Mutating a nanobody against a bacterial transporter

The target, a bacterial transporter: MSKEQPNNPLHGVTLEQVVVKLQEHYGWNGLAERIDINCFKSDPSVKSSLKFLRKTQWARDKVEHLYISTFEKRFPWK

The starting nanobody, numbered sequentially along its chain: EVKLVESGGGLVQPGGSLRLSCAASGFKFPFYSMGWYRQTPGKQRDLVADIGYLGDADYGDSVKGRFTISRDNTKNTVYLQMNSLKPEDTAVYYCARPSDDPDDDTVYWGQGTQVTVSS

A model of the two together, with the target as the first chain:
Amino acid sequence: MSKEQPNNPLHGVTLEQVVVKLQEHYGWNGLAERIDINCFKSDPSVKSSLKFLRKTQWARDKVEHLYISTFEKRFPWK
Amino acid sequence: EVKLVESGGGLVQPGGSLRLSCAASGFKFPFYSMGWYRQTPGKQRDLVADIGYLGDADYGDSVKGRFTISRDNTKNTVYLQMNSLKPEDTAVYYCARPSDDPDDDTVYWGQGTQVTVSS
């Protein structure tokens, strides 16, 4: 298929990849500071986080919002 | 296809105000940073303001305090409110979106809208 621009920063990014990249960037403590959900505070893991996020749309929305804002491409200020 | 259409330019006296608009289509507009550049003849386009996913804005030093960038994600539109306009603000203003490619500093451009500040 075509190699067109995705025009969507979530294109081809799984929820697992979102959680992994955020955890690598902020750490579990940093995630818990930014999104107040227990799976980031109490015995956190990627597996337990995915289990909760897949069934909890409001939390998934917050996590995806954080991902976009954290890794968004900004303009090159000079 | 990515499409950006600027409007709202015109002739205004020093000290006046203008509001530029940019209608966007062809991409997930709410997820992207958006920006305004300006260009005077014979010079490169200069970044004037940008606005991020969360609505956080940055400005060039020469326009800080006078210009306000904003966005309306329900209308896929970005705005530039320009107050206290000066003759040096005379330029073609371009709406912009960054490339998706992290290694590519190019941007998508609109056609531009002329702003002329003259007594």

All structures and binding effects here are computed rather than measured, and may be mistaken.

1. Binder P98 rests against target K73 and F75, while binder D100 hydrogen-bonds to target Q5 and N7. Is there any binding penalty from P98->Y + D100->Q? Yes, a large one is predicted, and the starting sequence remains the working design. No reliable complex emerges; losing proline's rigidity or aspartate's contacts may unsettle the binder's CDR3 loop.

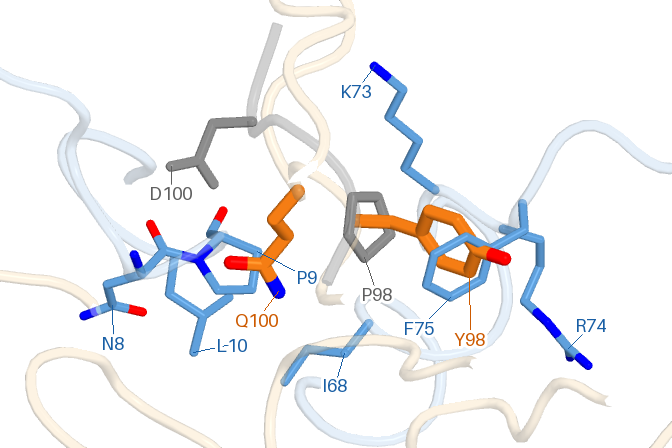
P98->Y + D100->Q, with old side chains in gray, new ones in orange, and target residues including P9, K73 and F75 in blue. Throughout, dashed lines are the polar contacts of just the one model drawn; the text follows the consensus of the predictions, so the two can differ.

2. Next to D100, binder D101 makes a backbone hydrogen bond to target K73. Would D100->N + D101->P be preferred over the working design? No, the working design is predicted to bind better. The variant's placement is uncertain, but proline restricts the backbone and lacks an amide hydrogen, which may not suit this loop.

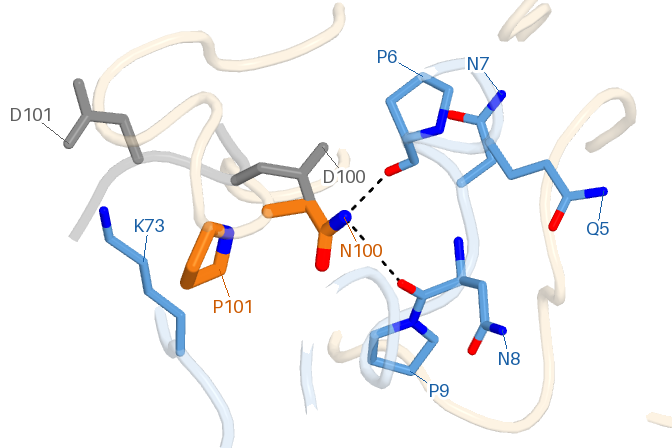
D100->N + D101->P near target Q5, P6, N7 and K73.

3. Binder D50 forms a salt bridge with target R74 and a hydrogen bond with W77, and binder V107 touches target F75. Does D50->Y + V107->N reduce binding? Yes, predicted binding falls sharply. The model settles on no clear arrangement, perhaps because both a charge pair and a nonpolar contact are removed.

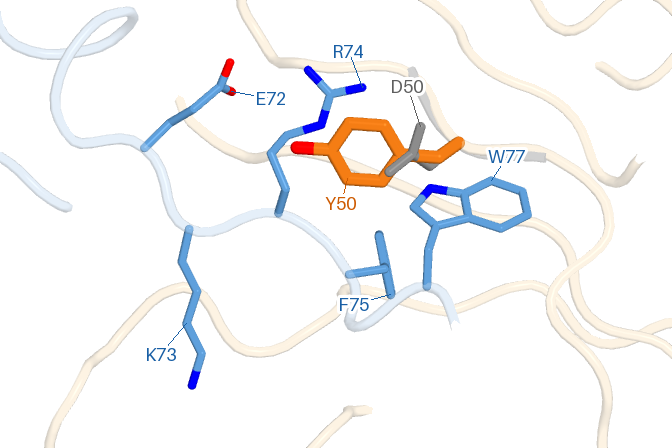
D50->Y beside target R74, F75 and W77.

4. Binder L54, in CDR2, lies against target S69, and binder D100 holds the target's Q5 to N7 stretch. Could you tell me whether L54->F + D100->M improves affinity? No, predicted affinity drops steeply, with no dependable structure. The ring may be too bulky, or methionine may fail to replace aspartate's hydrogen bonding.

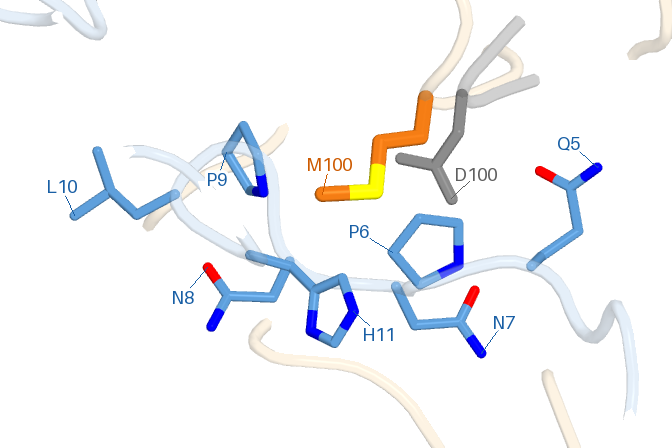
D100->M near target Q5, P6 and N7.

5. Binder G52 only grazes target E72 and R74, as binder D105 does target K73. How does G52->D + D105->F bind compared with the working design? Far more weakly in the model, which cannot place it with confidence. One possibility is that glycine's site has little room, especially for an acid near target E72.

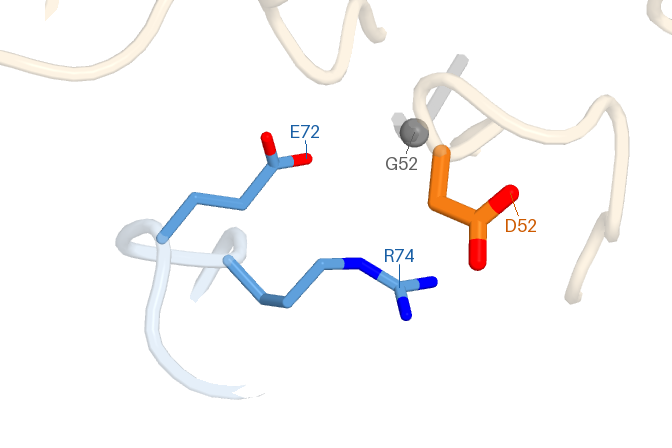
G52->D with target E72 and R74.

6. In CDR1, binder K28 pairs backbones with target N7, while binder S33 hydrogen-bonds to target E72 and the K73 backbone. In the model, does K28->T + S33->A tighten or loosen the complex? Neither; it is about the same, and the working design stays. Binder T28 keeps the backbone pairing and adds a hydrogen bond to target N7, while binder A33 loses serine's bonds but still touches target R74. Those bonds seem dispensable, or their loss is offset.

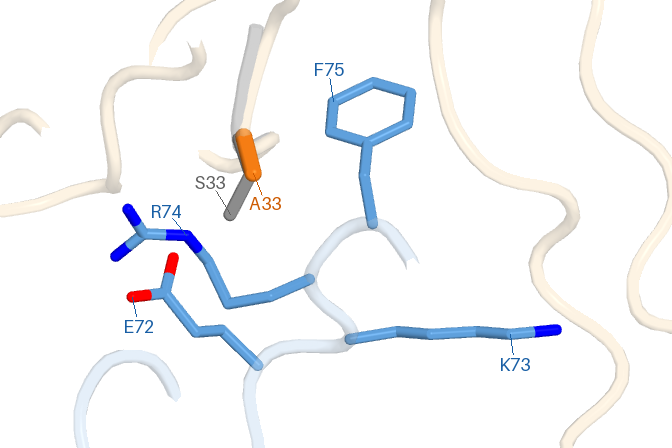
S33->A among target E72, K73, R74 and F75.

7. Binder S33 sits against the target's E72 to F75 segment, and binder Y108 contacts target Q5. Any binding penalty from S33->D + Y108->H? Yes, a heavy one is predicted. There is no trustworthy structure to inspect, though repulsion between the new aspartate and target E72 is plausible.

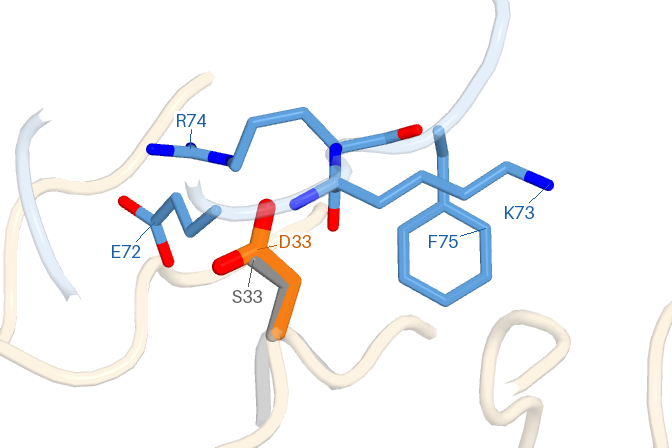
S33->D among target E72, K73, R74 and F75.

8. Binder G52 lies at the edge of target E72 and R74, and binder Y53 covers target H65, I68 and S69, hydrogen-bonding to H65. Would G52->Y + Y53->F be the preferred partner for the target? No, the working design is expected to bind far better. The variant finds no clear placement; a ring replacing glycine may crowd the site, and phenylalanine lacks tyrosine's hydroxyl.

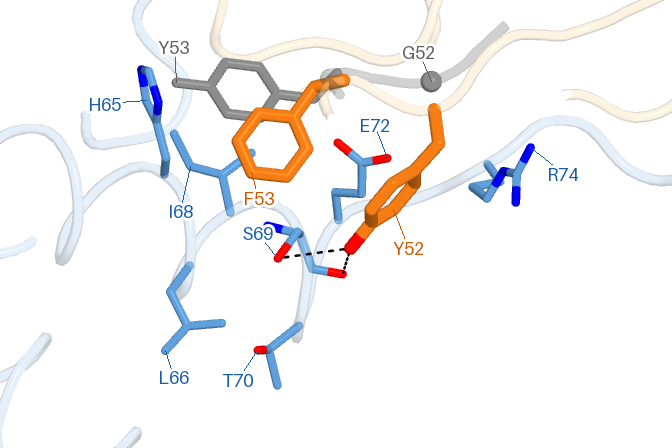
G52->Y + Y53->F near target H65, I68, S69, E72 and R74.

9. Binder F27 leans on target N7, and binder D58 forms a salt bridge with target R74 and touches W77. Does F27->Q + D58->V reduce binding? Yes, predicted binding is reduced. Binder V58 keeps the contact with target W77 but loses the salt bridge, and binder residues 26 to 28 let go of target N7 and N8. Either loss could explain the decline.

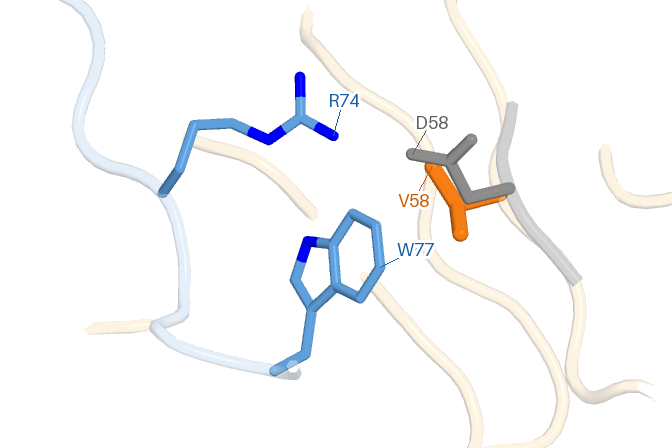
D58->V beside target R74 and W77.

10. Binder Y53 lies along the target helix at H65, I68 and S69, while binder S99 makes a backbone hydrogen bond to target K73. Could you say whether Y53->S + S99->D improves affinity? Yes, predicted affinity improves, and this becomes the working design. Binder S53 trades the helix contacts for a side-chain hydrogen bond to target E72. Binder D99 touches target Q5, and both it and binder D104 gain salt bridges to target K73. Better polar pairing probably helps, though neither mutation is tested alone.

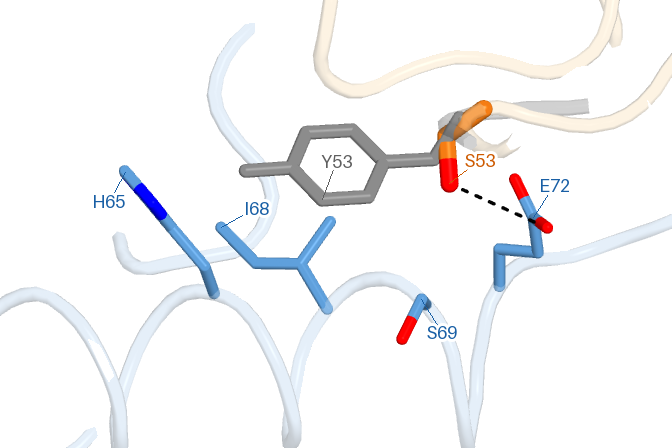
Y53->S near target H65, I68, S69 and E72.

11. Binder D50 pairs with target R74, and binder D101 now pairs with target K3. How does D50->I + D101->W compare with the working design? It is predicted to bind much more weakly, and its position is unresolved. Hydrophobic side chains cannot replace either salt bridge, which is a likely cause.

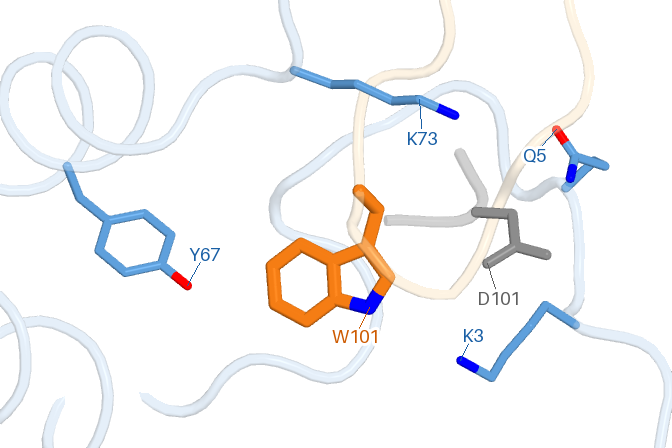
D101->W near target K3, Q5, Y67 and K73.

12. Binder S53 hydrogen-bonds to target E72, and binder D56 sits near that same acid while forming a salt bridge with target R74. Does S53->H + D56->Q tighten or loosen the modelled complex? It loosens it greatly, leaving no convincing arrangement. Histidine may fit poorly in serine's place, and removing the charge may cost more attraction than it relieves repulsion.

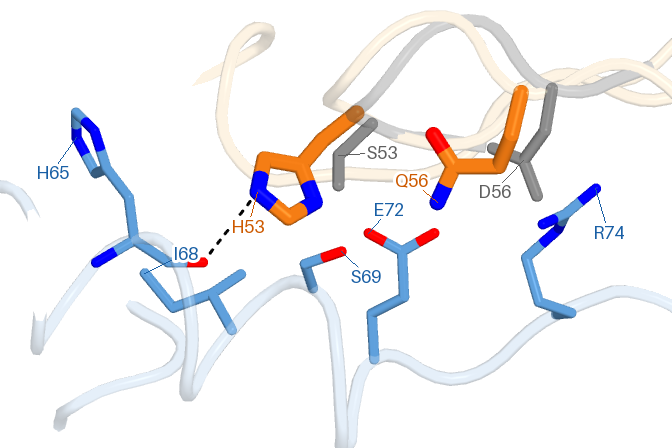
S53->H + D56->Q near target H65, S69, E72 and R74.

13. Binder P30 has no lasting target contact, and binder T106 just brushes target K73. Is there a binding penalty from P30->D + T106->E? None; a gain is predicted, and both mutations join the working design. Binder D30 and E106 only skim target H65 and K73, respectively. Binder F31 gains contact with target L10, while binder S33 loses its links to target E72, R74 and F75. These contacts do not readily explain the gain, though longer-range attraction to the target's basic residues might.

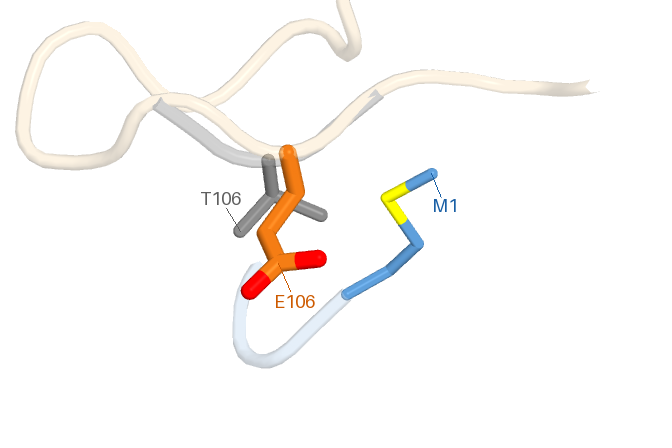
T106->E with target M1.

14. Binder S33 now hydrogen-bonds only to the target K73 backbone, and binder V107 meets target F75. Would S33->A + V107->F be preferred over the working design? No, predicted binding is about equal, so neither mutation is kept. Binder F107 reaches target P76 as well as F75, but binder A33 makes only faint contact and binder D99 loses its backbone bond to target K73. The gains and losses may cancel.

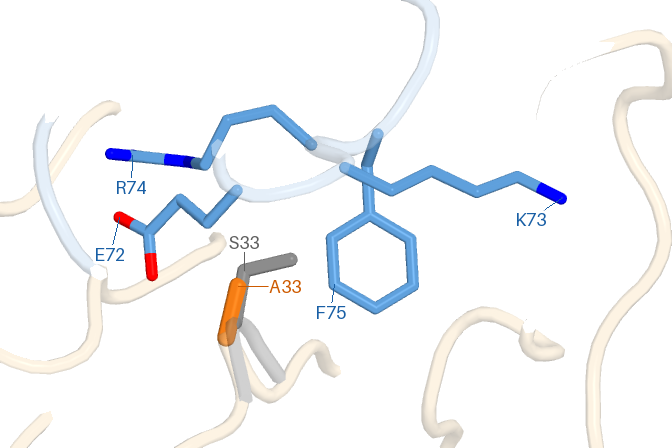
S33->A beside the target segment from E72 to F75.

15. With binder S33 bonded to the target K73 backbone and binder L54 against target S69, does S33->A + L54->N reduce binding? No, it increases predicted binding, giving a new working design. Binder A33 nestles against target F75 and binder N54 stays on target S69. Binder D56 loses both its salt bridge with target R74 and its unfavorable closeness to E72. Since S33->A brings no gain in its other pairings, a polar residue at 54 may be what helps, but it is not isolated.

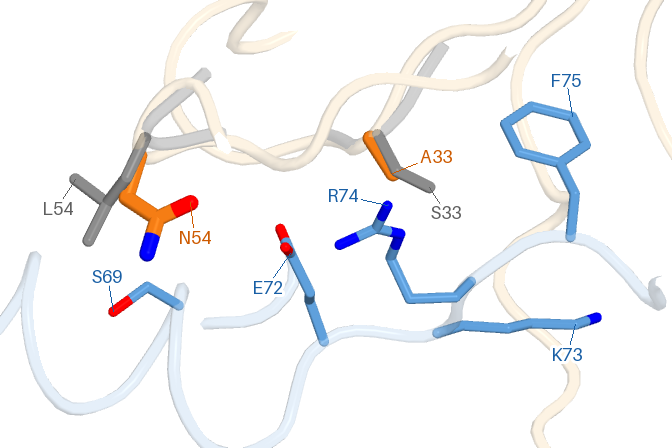
S33->A + L54->N near target S69, E72, R74 and F75.

16. Binder S53 hydrogen-bonds to target E72, and binder D56 retains a backbone bond to target R74. Can you tell me whether S53->L + D56->N improves affinity? No, computed affinity drops a long way. Binder L53 touches target I68, S69 and E72 but lacks serine's side-chain bond, while binder N56 keeps the backbone bond. Binder K28, D30 and F31 lose contacts with target N7, H65 and L10, respectively, suggesting that the disturbance spreads to CDR1.

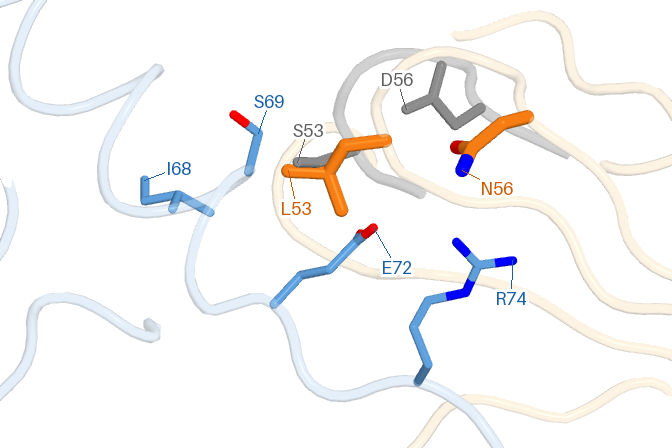
S53->L + D56->N near target I68, S69, E72 and R74.

17. Binder S53 and N54 meet target E72 and S69, respectively. How does S53->F + N54->F bind compared with the working design? Far more weakly, by prediction, and without a well-defined complex. Adjacent aromatic rings are probably too bulky and nonpolar for this patch.

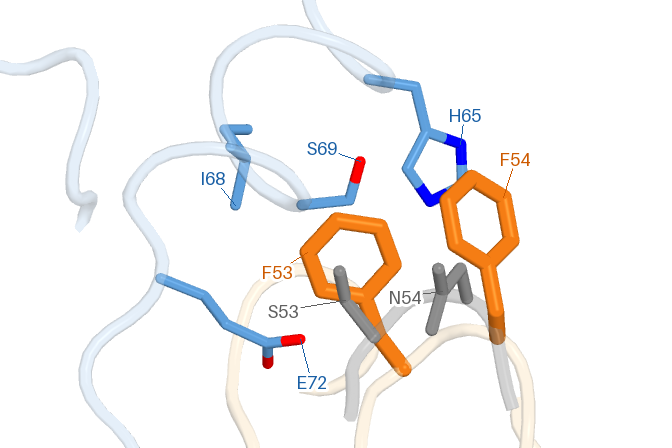
S53->F + N54->F near target H65, I68, S69 and E72.

The best overall is design 15, which carries P30->D + S33->A + Y53->S + L54->N + S99->D + T106->E. It is predicted to bind far better than the start, with a confidently modelled interface.

Its sequence: EVKLVESGGGLVQPGGSLRLSCAASGFKFDFYAMGWYRQTPGKQRDLVADIGSNGDADYGDSVKGRFTISRDNTKNTVYLQMNSLKPEDTAVYYCARPDDDPDDDEVYWGQGTQVTVSS

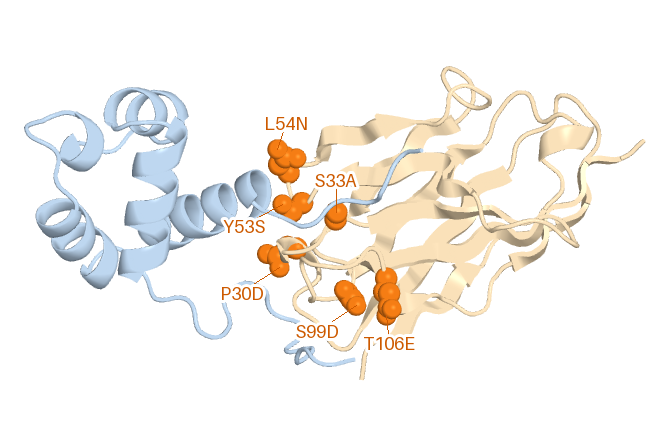
The whole final complex, with the target in pale blue, the binder in pale orange, and side chains that differ from the start as orange spheres.

What does this target want from a binder? The predictions favor acidic side chains facing its basic loop residues: binder D50 and D58 at target R74, binder D99 and D104 at target K73, and binder D103 at target K3. They also favor a nonpolar bed for target F75, supplied by binder A33, Y37, L47, A96, P98 and V107. The target's Q5 to L10 stretch is held by binder aromatics F27, F31 and Y32, with hydrogen bonds from binder K28, R97 and D100. Near target S69 and E72, small or polar residues fare best: glycine at binder position 52, serine at 53 and asparagine at 54, with alanine or serine at 33.

Because every mutation comes paired with another, the cautions are inferences. The predictions disfavor adding bulk at binder positions 52 to 54, placing an acid at 33 or 52 beside target E72, and replacing binder P98 or the aspartates at 50, 56, 58, 100 and 101.